Designing a minibinder against bacterioferritin

Bacterioferritin is a bacterial iron-storage protein whose helical subunits assemble into a hollow shell. The site here is a mostly helical surface near the C-terminus, together with a patch from earlier in the chain.

Target sequence: MQGNKNVIDGLNTLLGYELAAMDQYFVHSQMYLDWGLHKLYERINHEFDDEKSHATKLIERMLFLGGKPDMETRVGYKVGNTVAEMLQSDLRVEYEVADKLRTVIAMCESEKDFVTRDMLMILLDDTEMDHAHWLEQQLGLIERLGLANYQQSQM

Starting binder, 68 residues: MSPAVRRLIRRARRLRPWNTGQAELIIDVAITLLGNPNVKNPAQVVRGLSELVDEAAEDKRLGRRPRR

A model of the two together, with the target as the first chain:
């Protein structure tokens, strides 16, 4: 199918963010594993799987619309040095993804691409109500329990 | 198990039907840390988790929709 160029460009923008999130979660999961923080490892591995699923949906829709996935434009990120820095960086990524999703959703609405818009609404719900919320909970635990107690709870 | 810890866990269990994710997070952290004799500051853990329970209970009372 010949799709709307603006929708395809939007999907590629989102893909760049989702692939960067995948890379970041994968790297962070391996660091947690090395540090013996097995509960964090398992949960962040789950976040990696979720981002892979989101990227899959973006690629599938883009290909249906006749678009080409962009692997050259990447959102950069920086690996943190502590659990708190890493979780905070993860949360910033989730907020950025949510902002981009809102922009692309609004554009899909204006272009009357309701199928893409509906699919992106699912991703937005996951991003805000699952991913960002969980990270906010972890940072809240660190604040209330202290980093040492929090890390012990994650072993 | 201290009476404060038993009360904390009981309060978190009561929140489970409304906010399963938050309730289970609080219960898991409480069991993990307060069942461990090597926890550095158990009083801080009880207070911190109690504050999280208090916040969730207030959200329920005000009808604030929980996030997953």
């Amino acid at each position: 199918m010949q799709g709307n160029k603006n929708v395809i460009d939007g999907l590629n923008t989102l893909l760049g963010y989702e692939l960067a999130a995948m890379d970041q979660y994968f790297v962070h999961s391996q660091m947690y594993l090395d540090w013996g923080l097995h509960k964090l490892y398992e949960r962040i591995n789950h976040e990696f799987d979720d981002e892979k699923s989101h990227a899959t949906k973006l690629i599938e829709r883009m290909l249906f619309l006749g678009g080409k996935p962009d692997m050259e434009t990447r959102v950069g990120y920086k690996v943190g040095n502590t659990v708190a820095e890493m979780l905070q960086s993860d949360l910033r990524v989730e907020y950025e993804v949510a902002d981009k999703l809102r922009t692309v959703i609004a554009m899909c609405e204006s272009e009357k691409d309701f199928v893409t818009r509906d699919m992106l609404m699912i991703l937005l719900d996951d991003t805000e109500m699952d991913h960002a919320h969980w990270l906010e909970q972890q940072l809240g635990l660190i604040e209330r329990l202290g980093l040492a107690n929090y890390q012990q709870s994650q072993m | 198990m201290s009476p404060a810890v038993r009360r904390l866990i009981r309060r978190a269990r009561r929140l489970r039907p409304w906010n399963t994710g938050q309730a289970e997070l609080i219960i898991d952290v409480a069991i993990t840390l307060l069942g461990n004799p090597n926890v550095k500051n158990p009083a801080q853990v009880v207070r911190g988790l109690s504050e999280l329970v208090d916040e969730a209970a207030e959200d329920k009372r005000l009808g604030r929709r929980p996030r997953r």

All structures and binding effects described here are computed predictions, with nothing measured. Each variant is made from and compared with the best design so far, called the reference.

1. Glutamate 51 to proline, in the binder's third helix, scores far below the starting design. Glu51 forms a salt bridge with the target's Arg144, while the variant cannot be placed on the target with confidence. Proline removes both the charge and a backbone hydrogen-bond donor, so a disrupted helix may matter as much as the lost bridge.

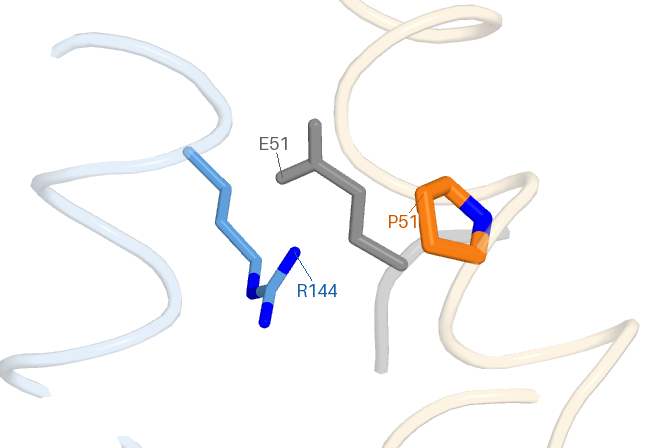
Glutamate 51 to proline beside the target's Arg144, with the old side chain in gray, the new one in orange and target residues in blue. Throughout, dashed lines are the polar contacts of just the one model drawn; the text follows the consensus of the predictions, so the two can differ.

2. Aspartate 28 to glutamate, in the second helix, ranks about level with the reference. Both acids form a salt bridge with the target's Lys39, whose flexible side chain can presumably adjust to the extra methylene. Aspartate stays.

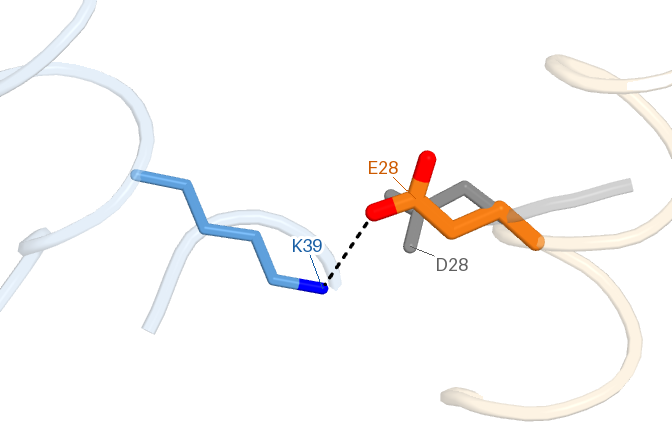
Aspartate 28 to glutamate, with the target's Lys39.

3. Valine 45 to alanine, in the third helix, is predicted to boost binding. Valine rests against the target's Asn149, whereas alanine only grazes it and Leu145. The gains come in the preceding binder loop: Asn38 and Lys40 form backbone hydrogen bonds to the target's Gln152, and Lys40 meets its Ala148. A smaller side chain may let that loop settle closer. This variant becomes the reference.

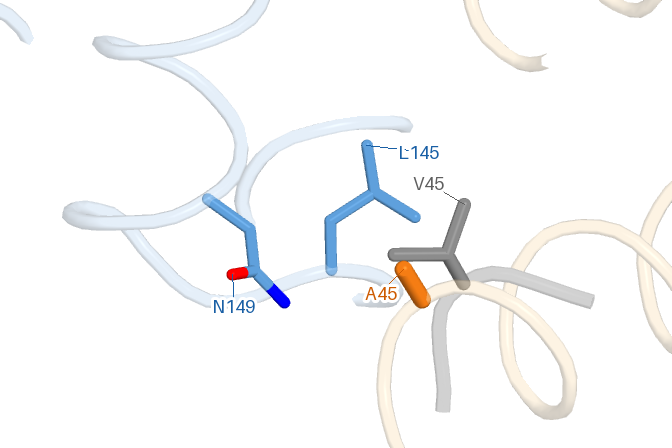
Valine 45 to alanine, with the target's Leu145 and Asn149.

4. Leucine 33 to isoleucine, in the second helix, is strongly disfavored by the calculation. Leucine lies against the target's Asn149, Gln152 and Ser153, and isoleucine loses Gln152. In the binder's tail, Arg68 leaves the target's Met129, though Arg67 gains a hydrogen bond to His133. The isomers are equally large, so branching next to the backbone probably gives a poorer fit.

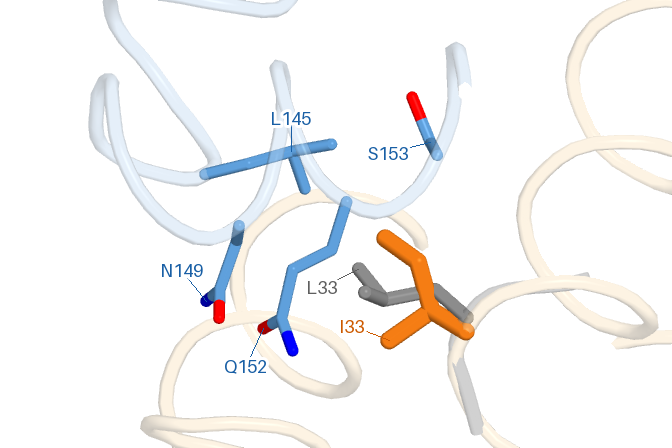
Leucine 33 to isoleucine, with the target's Leu145, Asn149, Gln152 and Ser153.

5. Glutamine 44 to tyrosine, in the third helix, ranks far worse. Either side chain contacts the target's Leu145, but the binder's Lys40 now loses its hold on Ala148. That small change hardly explains so large a drop, although a rigid ring may be awkward here.

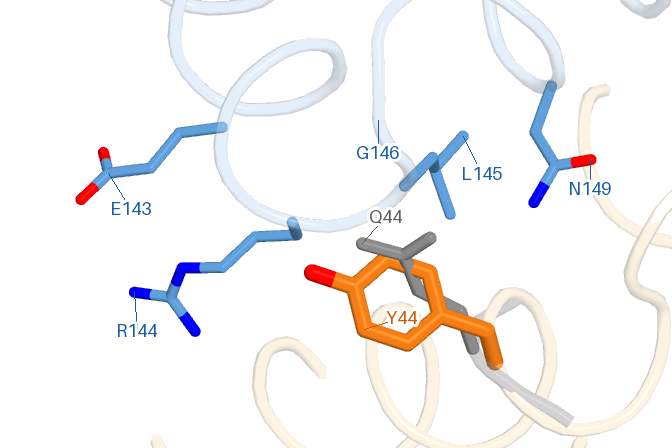
Glutamine 44 to tyrosine, with the target's Glu143, Arg144, Leu145, Gly146 and Asn149.

6. Leucine 25 to tyrosine, in the second helix, is predicted to bind worse. Leucine covers the target's Gln137 and Leu141; tyrosine keeps Leu141 and hydrogen-bonds to Gln138. The binder's Gln44 gains a hydrogen bond to the target's Arg144 backbone, but Gln22 loses its bond to Gln137 and Arg67 its salt bridge with Glu136. The larger ring seems to unsettle other contacts.

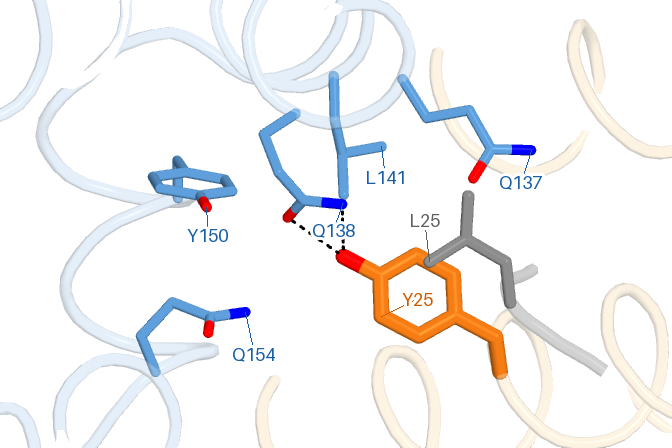
Leucine 25 to tyrosine, with target residues including Gln137, Gln138 and Leu141.

7. Leucine 52 to phenylalanine, in the third helix, scores below the reference. The ring keeps leucine's contact with the target's Arg144 and reaches Leu141 too. However, the binder's Glu51 loses its salt bridge with Arg144, and Gln22 its hydrogen bond to Gln137. Extra hydrophobic contact apparently fails to repay the displaced polar interactions.

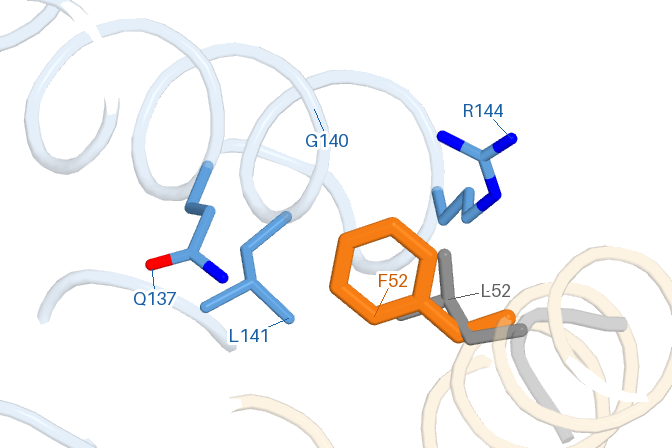
Leucine 52 to phenylalanine, with the target's Gln137, Gly140, Leu141 and Arg144.

8. Alanine 45 to isoleucine is predicted to diminish binding. Contact with the target's Asn149 returns, and the binder's Leu52 reaches Leu141, but the loop contacts that arrived with alanine disappear. Valine and isoleucine thus behave alike, suggesting that a branched side chain here props the loop away from the target's Ala148 and Gln152.

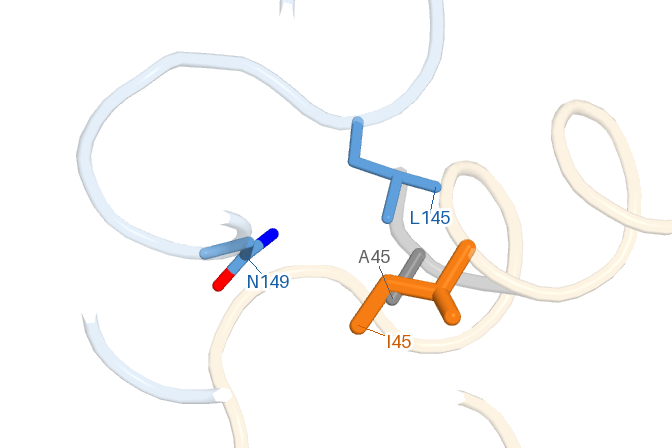
Alanine 45 to isoleucine, with the target's Leu145 and Asn149.

9. Glutamine 44 to arginine leaves the ranking essentially unchanged. Arginine still lies on the target's Leu145 and adds hydrogen bonds to the backbone of Glu143 and Arg144. Desolvating the charge may offset those bonds. Set beside tyrosine, this suggests the position tolerates length if the side chain is flexible and polar. Glutamine stays.

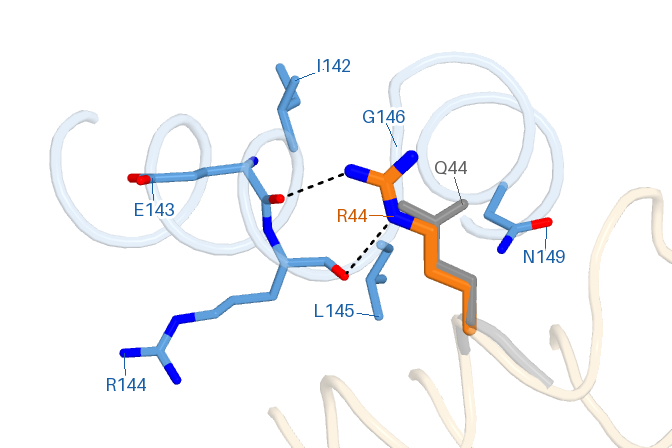
Glutamine 44 to arginine, with target residues including Glu143, Arg144 and Leu145.

10. Lysine 40 to tyrosine, in the loop between the second and third helices, is favored by the calculation. Tyrosine keeps the contact with the target's Ala148 and the backbone hydrogen bond to Gln152, while giving up lysine's packing against Gln152. No new contact explains the gain, which could come from either adding the ring or removing the charge. Tyr40 enters the reference.

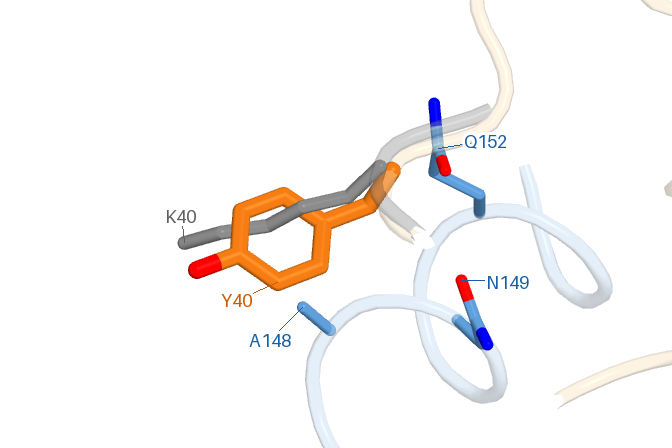
Lysine 40 to tyrosine, with the target's Ala148, Asn149 and Gln152.

11. Tyrosine 40 to alanine scores about the same as the reference. The contact with the target's Ala148 goes, but the backbone hydrogen bond to Gln152 survives. The ring therefore looks dispensable, and the previous gain more likely came from removing lysine. The reference keeps tyrosine.

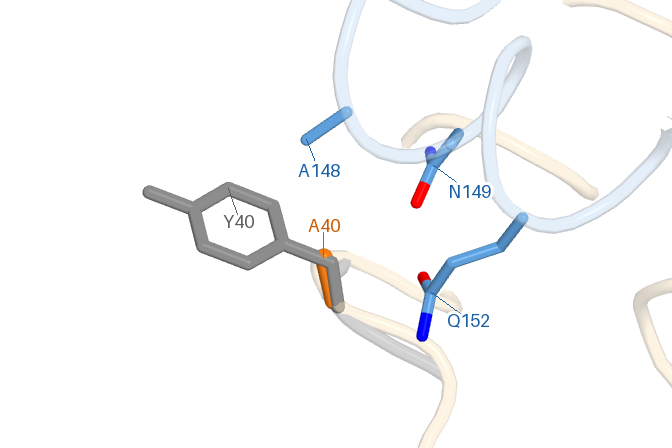
Tyrosine 40 to alanine, with the target's Ala148, Asn149 and Gln152.

12. Valine 39 to tyrosine, in the same binder loop, is predicted to bind much worse. Valine only brushes the target's Asn149 and Gln152, and tyrosine brushes just Gln152. Elsewhere, the binder's Leu33 loses Asn149 and Arg67 loses Met129. With so little direct contact, valine may mainly support the loop's shape.

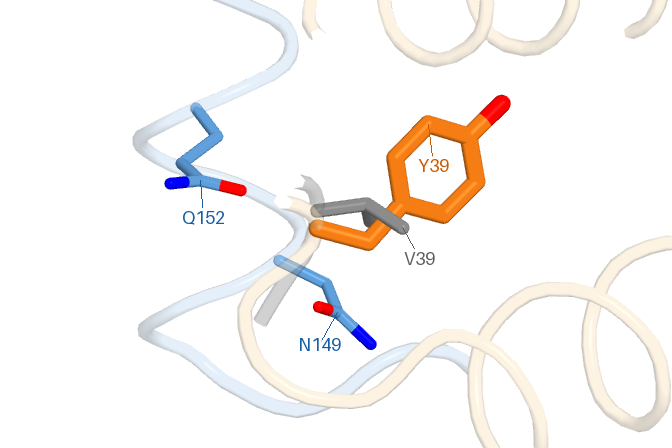
Valine 39 to tyrosine, with the target's Asn149 and Gln152.

13. Asparagine 36 to glutamine and tyrosine 40 to alanine, both in that loop, together rank better. The longer Gln36 settles against the target's Gln152, which asparagine scarcely reaches, while Ala40 keeps tyrosine's contacts. The binder's Val29 gains Ser153, though Leu33 loses Asn149. Its Thr32 trades a hydrogen bond to the target's Lys39 for packing, and Gln44 shifts its hydrogen bond from the Leu145 backbone to that of Arg144. Since alanine alone is neutral, glutamine probably supplies the gain. Both substitutions are carried forward.

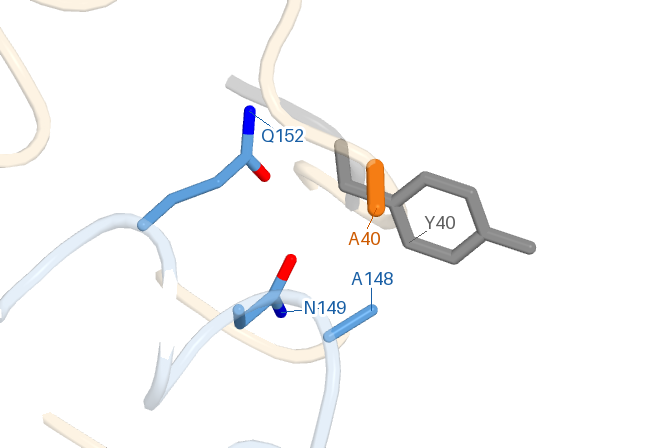
Tyrosine 40 to alanine in the double variant, with the target's Ala148, Asn149 and Gln152.

14. Asparagine 41 to arginine, at the end of the loop, is disfavored by the calculation. The backbone hydrogen bond to the target's Asn149 persists, and the binder's Leu33, Gln36 and Gln44 even gain contacts. However, its Val29 and Thr32 come away from Ser153, and Thr32 from Lys39. The substitution seems to act indirectly, by shifting how the second helix sits.

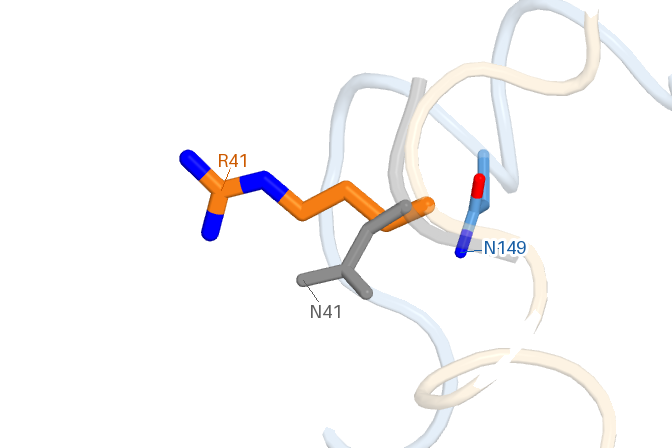
Asparagine 41 to arginine, with the target's Asn149.

15. Aspartate 28 to phenylalanine scores far below the reference. The salt bridge with the target's Lys39 gives way to simple packing. The binder's Val29 and Thr32 lose the same contacts as in the previous variant, despite gains at Leu33 and Gln36. Given that glutamate is tolerated, the negative charge is probably what counts, though the ring's bulk may add to the cost.

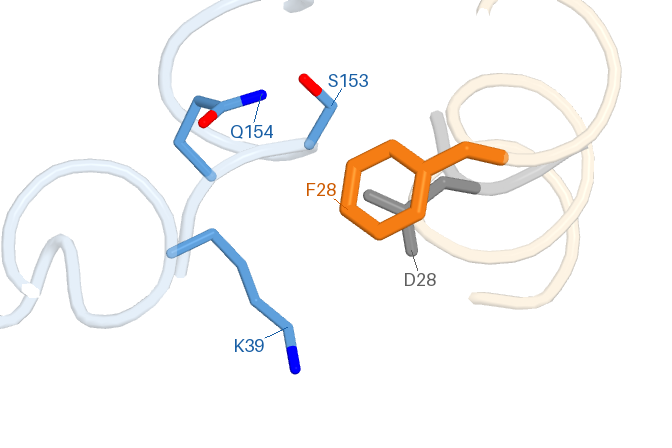
Aspartate 28 to phenylalanine, with the target's Lys39, Ser153 and Gln154.

16. Glutamine 36 to asparagine, combined with alanine 40 to glycine, is predicted to diminish binding sharply. Asn36 falls short of the target's Gln152, and Gly40 keeps the backbone hydrogen bond but loses Ala148. The binder's Leu33 regains Asn149, while Val29 loses Ser153 and Gln44 its bond to Arg144. Glycine may also loosen the loop, but the two effects cannot be separated here.

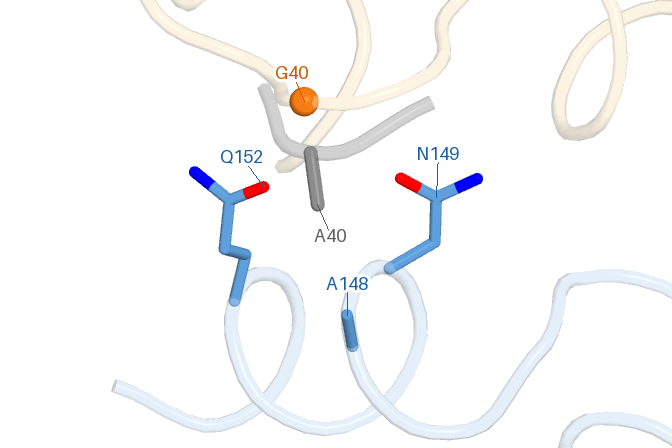
Alanine 40 to glycine in the double variant, with the target's Ala148, Asn149 and Gln152.

17. Alanine 40 to arginine ranks worse than the reference. Contacts with the target's Ala148 and Gln152 are preserved, and the binder's Leu33 and Gln36 make gains, but Val29 and Thr32 again lose their packing. Lysine and arginine each trail a neutral residue here, suggesting that a long, positively charged side chain suits this spot poorly.

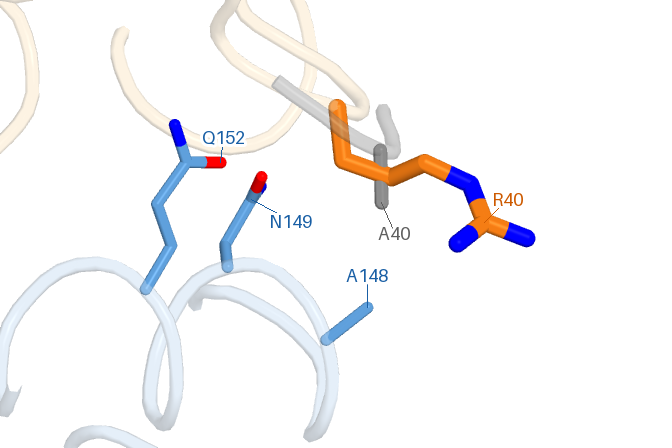
Alanine 40 to arginine, with the target's Ala148, Asn149 and Gln152.

The best design overall is variant 13, which differs from the start by asparagine 36 to glutamine, lysine 40 to alanine and valine 45 to alanine. It ranks far better than the starting design, and its interface is predicted with confidence.

Final sequence: MSPAVRRLIRRARRLRPWNTGQAELIIDVAITLLGQPNVANPAQAVRGLSELVDEAAEDKRLGRRPRR

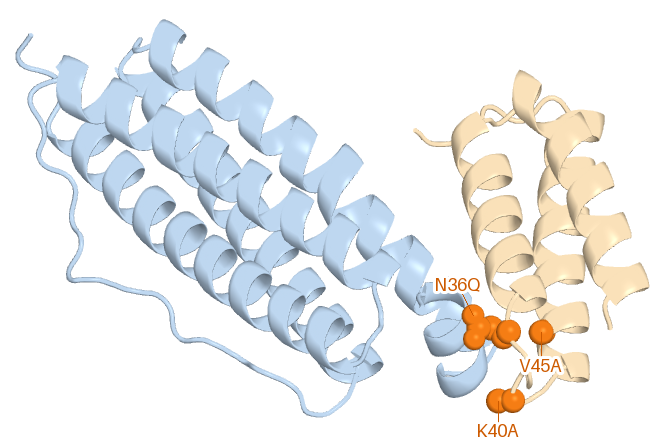
The final complex, with the target in pale blue, the binder in pale orange and side chains that differ from the start as orange spheres.

For this target, the predictions favor two binder helices with acids facing the target's basic residues: aspartate or glutamate at 28 for Lys39, and Glu51 and Glu55 for Arg144. Leucines at binder positions 25, 33, 49 and 52 cover the surface running from the target's Gln137 through Leu141, Arg144 and Leu145 to Ser153, helped by Val29 and Thr32. The connecting loop does best with glutamine at 36, valine at 39, alanine or tyrosine at 40 and asparagine at 41, its backbone hydrogen-bonding to the target's Asn149 and Gln152. Next to it, the calculations prefer a flexible polar side chain at 44 and a small one at 45.

They disfavor aromatic rings at binder positions 25, 28, 39, 44 and 52, β-branching at 33 and 45, positive charge at 40 and 41, and proline at 51. Glycine at 40 is also suspect, though it is only tested in combination.